Designing a minibinder against Cas2

The target is Cas2, a bacterial CRISPR-associated endoribonuclease. The site is a mostly helical surface that includes lysine and arginine side chains, polar groups and a tyrosine. A 92-residue minibinder faces it with its second and third helices. All structures and outcomes here are computed, and none has been tested by experiment.

Target sequence: MFVVVSYDIPEDKRRTKIHNTLKSYGQWMQYSLFECDLTDTQYAKLRSRLSKLIKPQEDSVRFYFLCACCKGKVERIGGEMPRNDTMFFI

Starting binder: SNYIEGMTPEEIVAELDALVAEAYALIGEAEEVLKNPDLPKELRKKMVDEYIDALSDVTAKLHDLANRSGMDARYDPTIEEIIDALDALVDS

Predicted structure:
């Protein structure tokens, strides 16, 4: 499955943990946004890990599932962002 | 899909096992930094953060190769252990 994960985590330490967790499951695309190509089992584990890390009153994580057709229609505007072979942190 | 051009199944397993070995080496090195009382606190944190970054990258490569090669069921338990260790380093 292809899932786009977007998050809004005000607290720095929780945001770092969520960023590092997502980096293990997917590719960081831009500020607070990851693209993950996962099996159902891997998605369930990712969701479970993120649920344990967030503070629901302060944090949000959104999951957008794209079918193969819609995945191919993803567009961007802006300069070429290199696929990150250099790590950037929050 | 462009699953594993130019690699035999034996080469794929060898690369997966090499990525696993690299991940555990990074974990061990980060743990040695955490145990070292002679390192200044800020240097220790910086070094551990660098290991966390490298470990995240290795884990992503491991997931990607396991999924593209159909080896996900074989490696998912090991990948989960590596992620648990990564989470423990982040919490330290």

Each mutant is made from the best design so far and compared with it. Replacements are always in the binder.

1. Is the E80R mutant a poorer binder than the starting design? Prediction: yes, a poorer binder. Glu80, on the binder's third helix, forms a salt bridge and a backbone hydrogen bond with target Arg49, hydrogen-bonds to target Tyr25 and lies against target Lys45. The mutant cannot be placed reliably, plausibly because arginine brings positive charge to an already positive patch.

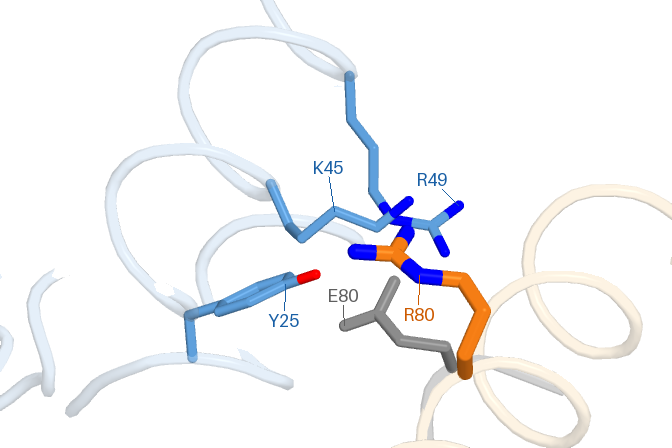
E80R laid onto the earlier pose near target Tyr25, Lys45 and Arg49, with the old side chain gray, the new one orange and target residues blue. Dashes in these pictures mark polar contacts in a single prediction; the discussion ignores those that don't recur across predictions.

2. Does I52L+D76L+E80Q compromise binding? Prediction: yes, it does. Binder Ile52, on the second helix, only grazes target Asn20, while Asp76, on the third, hydrogen-bonds to target Gln42. The mutant has no dependable pose. Losing Glu80's charge is a reasonable suspect, but the replacements cannot be judged separately.

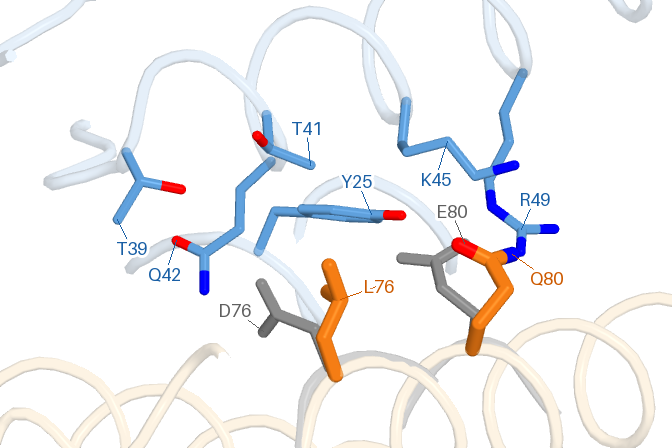
E80Q and D76L laid onto the earlier pose near target Tyr25, Gln42, Lys45 and Arg49.

3. What is the likely effect of D53A+D76M+D84E? Prediction: no real change in binding. Binder position 53, on the second helix, remains peripheral. Met76 gives up the hydrogen bond to target Gln42, and Glu84, on the third helix, loses the salt bridge to target Arg49. New hydrogen bonds from binder Ser56 to target Asn20 and Lys23 may compensate. The starting design is kept.

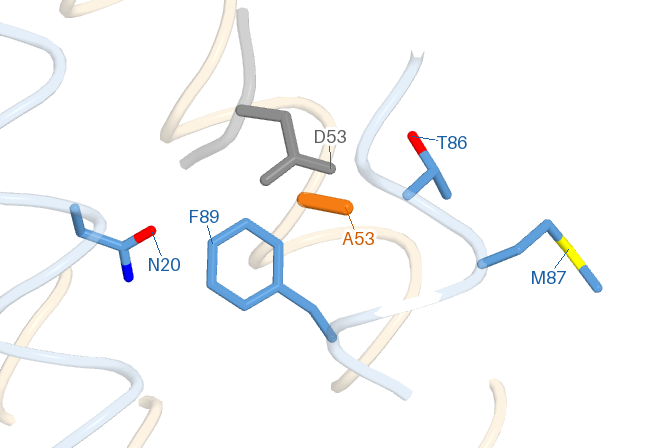
D53A with target Asn20, Thr86, Met87 and Phe89.

4. Is E80A bad news for binding? Prediction: yes, it is bad news. Alanine can neither pair with target Arg49 nor hydrogen-bond to target Tyr25, and the binder's placement becomes uncertain. Since alanine adds no charge, this suggests that losing the glutamate is costly in itself.

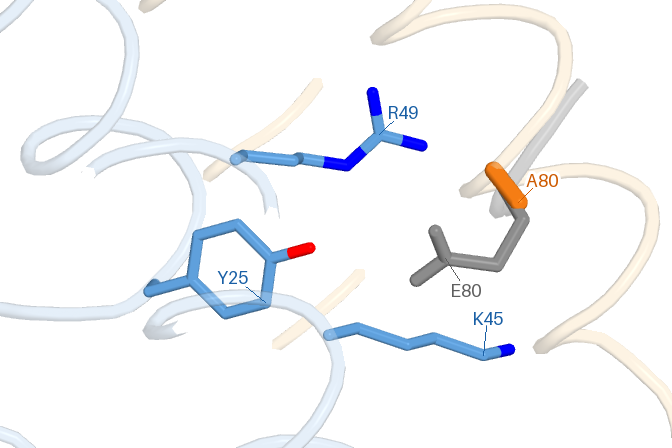
E80A with target Tyr25, Lys45 and Arg49.

5. In which direction does D53S+E80D+D91L push binding? Prediction: downward. Aspartate keeps the charge at binder position 80 but shortens its reach, and Leu91, at the end of the third helix, cannot keep Asp91's salt bridge to target Lys17. Either could matter, as could Ser53, and no trustworthy pose emerges to distinguish them.

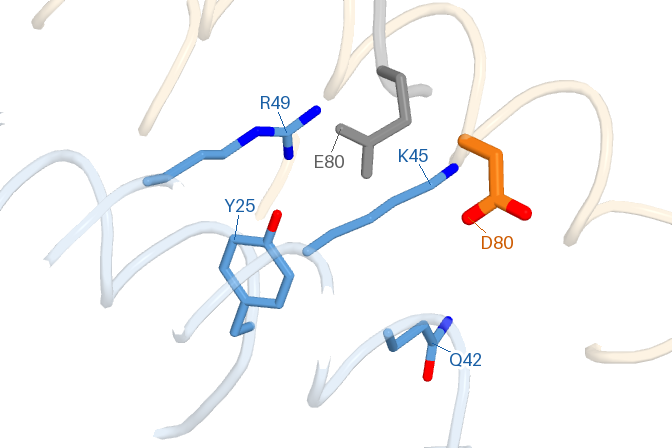
E80D with target Tyr25, Gln42, Lys45 and Arg49.

6. Is the D53E mutant a poorer binder? Prediction: no, an equivalent one. Both acids merely brush target Lys23, so the extra length seems to offer little. Binder Asp91 gains a backbone hydrogen bond with target Lys13, but the replacement is not carried forward.

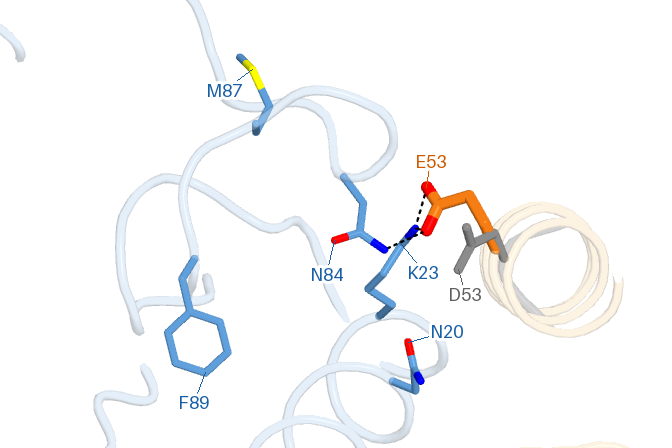
D53E with target Asn20, Lys23, Met87 and Phe89.

7. Does E80I compromise binding? Prediction: yes, it compromises it. Isoleucine offers hydrophobic bulk but no partner for the charge of target Arg49, and the modelled placement is unreliable. Filling this space is apparently no substitute for the glutamate's polar contacts.

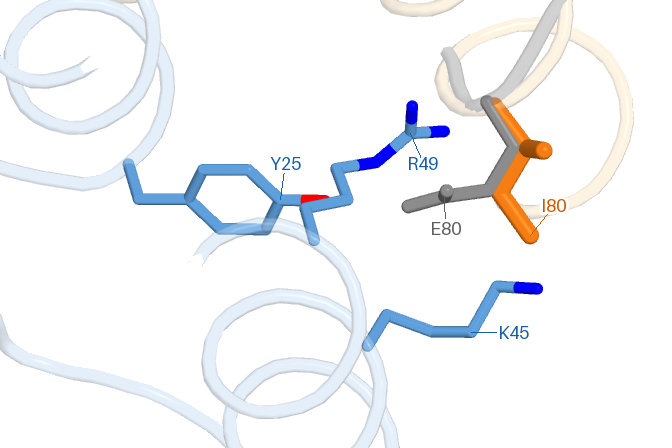
E80I laid onto the earlier pose near target Tyr25, Lys45 and Arg49.

8. What is the likely effect of S56D? Prediction: a loss in binding. Binder Ser56, on the second helix, rests against target Lys23. An acid beside a lysine might seem attractive, yet the mutant finds no convincing pose. Aspartate may be too large here, or costly to strip of water beside the binder's own Asp53 and Asp57.

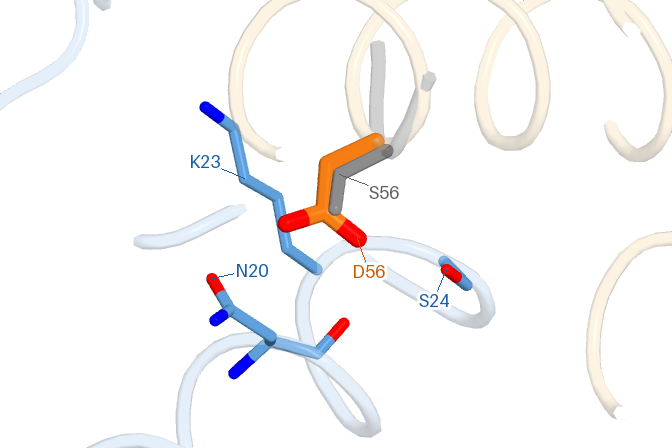
S56D laid onto the earlier pose near target Asn20, Lys23 and Ser24.

9. Does D53S+H63R+N67R spell trouble for binding? Prediction: yes, it does. On the binder's second helix, His63 hydrogen-bonds to the backbone of target Ser24 and leans on target Tyr25, while Asn67 hydrogen-bonds to target Gln42. The mutant's pose is too uncertain to assign the loss to any one replacement.

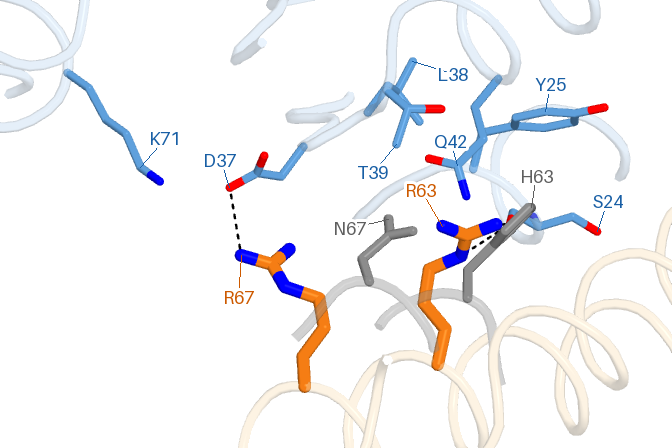
H63R and N67R with target Ser24, Tyr25, Asp37 and Gln42.

10. In which direction does D84A push binding? Prediction: nowhere, it stays about level. Ala84 loses the salt bridge to target Arg49 and makes no lasting contact. Binder Ser56 gains hydrogen bonds, and binder Asp76 trades its hydrogen bond to target Gln42 for a salt bridge with target Lys45. As in mutant 3, the bridge from position 84 looks dispensable. The starting design stays.

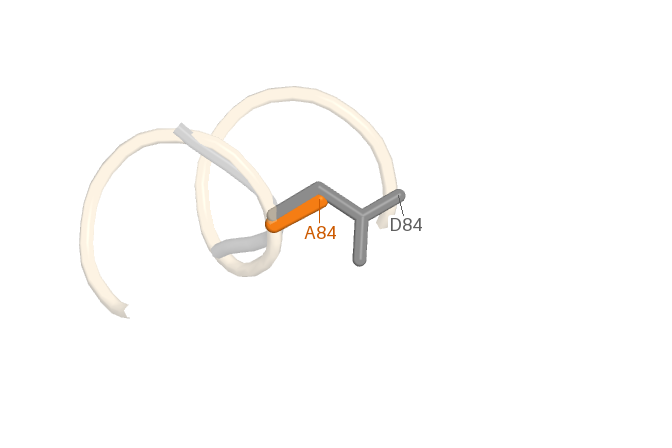
D84A, with the old binder laid onto the new pose and no target residue close enough to draw.

11. Is the H63K+E80D+D91E mutant a poorer binder? Prediction: yes, a poorer one. The replacements alter the binder side chains that meet target Ser24, Arg49 and Lys17, respectively, and no reliable pose results. E80D also appears in mutant 5, which casts suspicion on the shorter acid without isolating it.

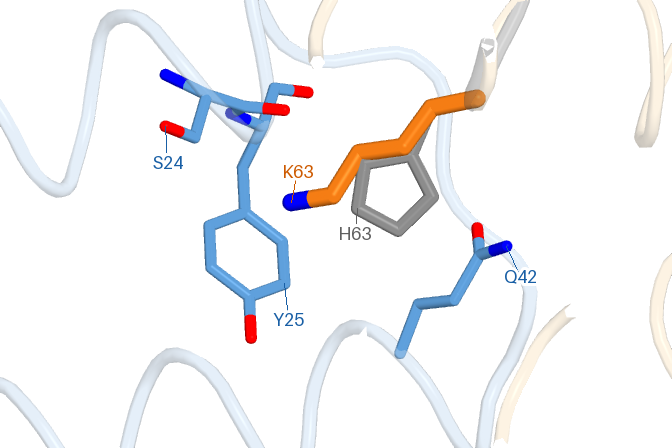
H63K laid onto the earlier pose near target Ser24, Tyr25 and Gln42.

12. Does H63R compromise binding? Prediction: no, it is a large improvement. Binder Arg63 keeps histidine's hydrogen bond to the backbone of target Ser24, lies along both Ser24 and Tyr25, and adds a hydrogen bond to Tyr25. Its length and hydrogen-bond donors seem to suit this spot. The loss in mutant 9 therefore probably involves the accompanying replacements. H63R joins the best design so far.

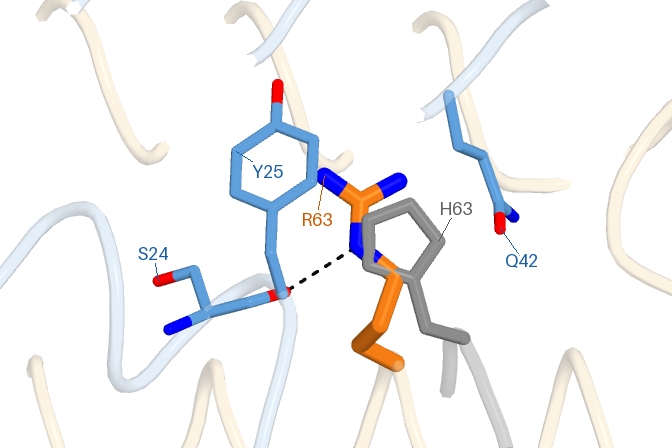
H63R with target Ser24, Tyr25 and Gln42.

13. What is the likely effect of D87L? Prediction: a gain in binding. Binder Asp87, on the third helix, starts out paired with target Arg49, but in the best design so far it only skims the target. Leucine settles against target Lys17 and Asn20, plausibly replacing an underused charge with useful packing. Although binder Ser56 and Asp57 lose contacts, D87L is carried forward.

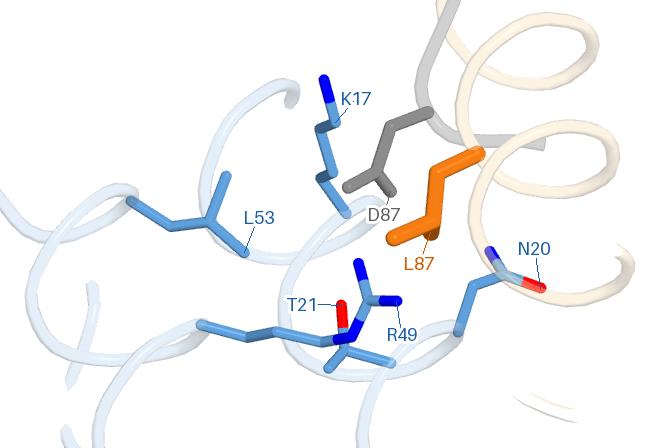
D87L with target Lys17, Asn20, Thr21, Arg49 and Leu53.

14. Is I83D bad news for binding? Prediction: yes, very bad news. Binder Ile83, on the third helix, nestles among target Ser24, Tyr25 and Arg49. Aspartate exchanges that packing for a hydrogen bond to Ser24, and binder Glu80 loses its salt bridge to Arg49 and hydrogen bond to Tyr25. The spot appears to need a nonpolar side chain despite the nearby positive charge.

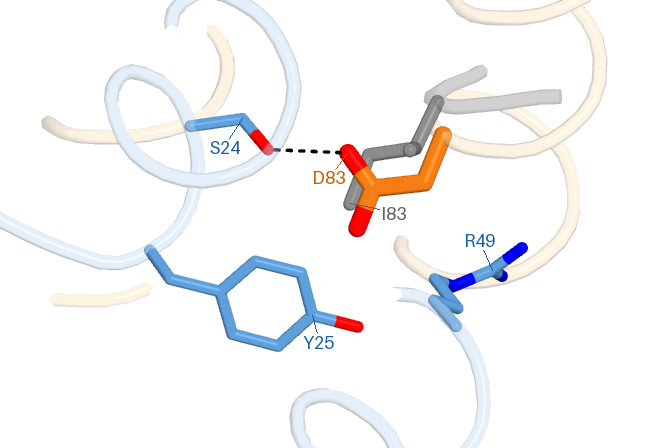
I83D with target Ser24, Tyr25 and Arg49.

15. In which direction does N67K push binding? Prediction: downward. Binder Lys67 reaches the backbone of target Asp37 but drops asparagine's hydrogen bond to target Gln42. Binder Asp72 picks up a bond to Gln42, while binder Leu87 slips off target Asn20. The exchange apparently does not pay, and Asn67 stays.

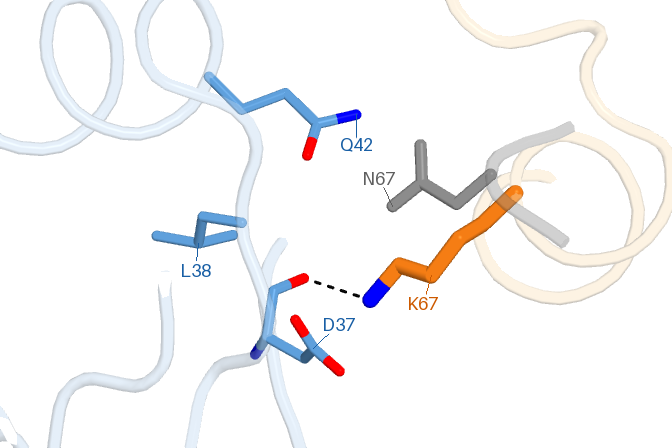
N67K with target Asp37, Leu38 and Gln42.

16. Is the I83Y mutant a poorer binder? Prediction: yes, a much poorer one. Isoleucine's fit against target Ser24, Tyr25 and Arg49 gives way to an uncertain pose. The ring may be too bulky. Taken with I83D, this suggests that both size and nonpolar character matter.

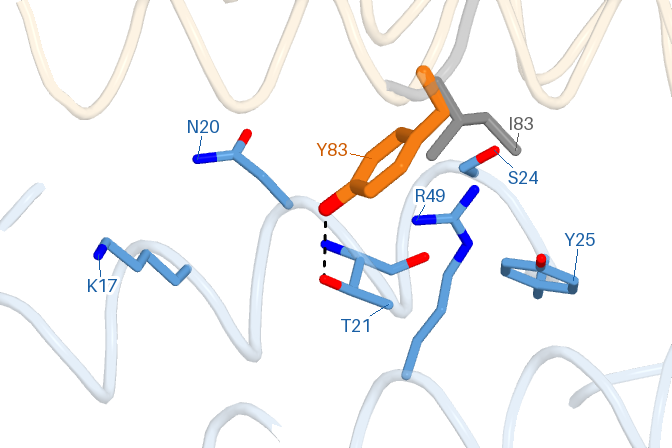
I83Y with target Asn20, Thr21, Ser24, Tyr25 and Arg49.

17. Does S56A+A60G+V90Q compromise binding? Prediction: no, it is an improvement. Binder Ala56 sits against target Asn20 and Lys23, which serine now only grazes, and Gly60, on the same helix, stays marginal. On the third helix, Gln90 turns valine's simple contact with Asn20 into a hydrogen bond and lies along target Lys17. Binder Asp57 regains its salt bridge to Lys23 and binder Asn67 adds a bond to the backbone of target Asp37, though binder Leu87 loses its packing. The credit cannot be divided, and all three replacements are kept.

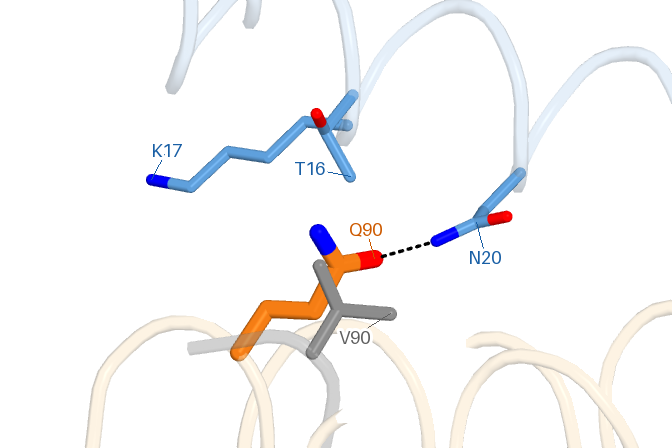
V90Q with target Thr16, Lys17 and Asn20.

18. What is the likely effect of N67K on this updated design? Prediction: a large loss in binding. Binder Asn67 now hydrogen-bonds to both target Gln42 and the backbone of target Asp37. Lysine keeps the backbone bond and leans on Asp37 but again abandons Gln42. With the Asp37 bond already in place, it has little to offer in return, which may explain the steeper loss.

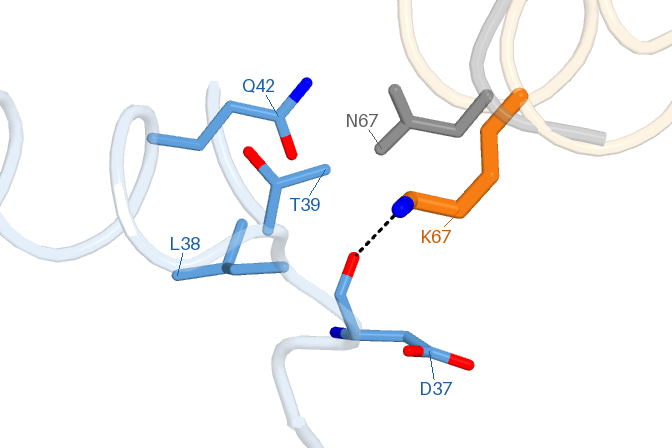
N67K with target Asp37, Leu38, Thr39 and Gln42.

The best design overall is mutant 17, carrying S56A+A60G+H63R+D87L+V90Q. It has a confidently modelled interface and is predicted to bind far better than the starting design.

Final binder: SNYIEGMTPEEIVAELDALVAEAYALIGEAEEVLKNPDLPKELRKKMVDEYIDALADVTGKLRDLANRSGMDARYDPTIEEIIDALLALQDS

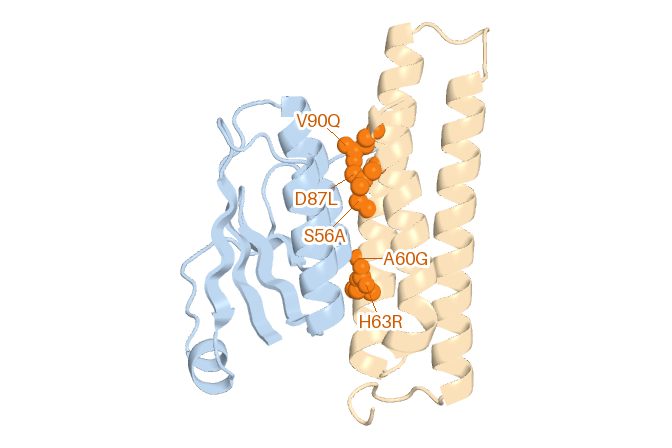
The final complex, with the target pale blue, the binder pale orange and side chains that differ from the start as orange spheres.

The predictions favor a core of binder Glu80, Ile83 and Arg63 around target Ser24, Tyr25 and Arg49. Position 80 needs glutamate, as every mutant lacking it fares worse. Position 83 suits a medium-sized aliphatic side chain, and position 63 favors arginine, which both packs and donates hydrogen bonds. Nearby, binder Asn67 links target Gln42 and Asp37.

Around target Lys17, Asn20 and Lys23, the predictions favor a small, uncharged residue at binder position 56 and glutamine at 90, though Ala56 and Gln90 are tested only together with Gly60. Binder Asp53, Asp57 and Asp91 supply salt bridges to these lysines. Leucine at 87 helps when introduced, but its contacts do not persist, and binder positions 53, 76 and 84 tolerate some change.

The predictions argue against replacing binder Glu80, putting aspartate or tyrosine at 83, or using lysine at 67 or aspartate at 56. Despite this site's positive charges, an added acid helps in none of the places tried, so fit appears to matter as much as charge.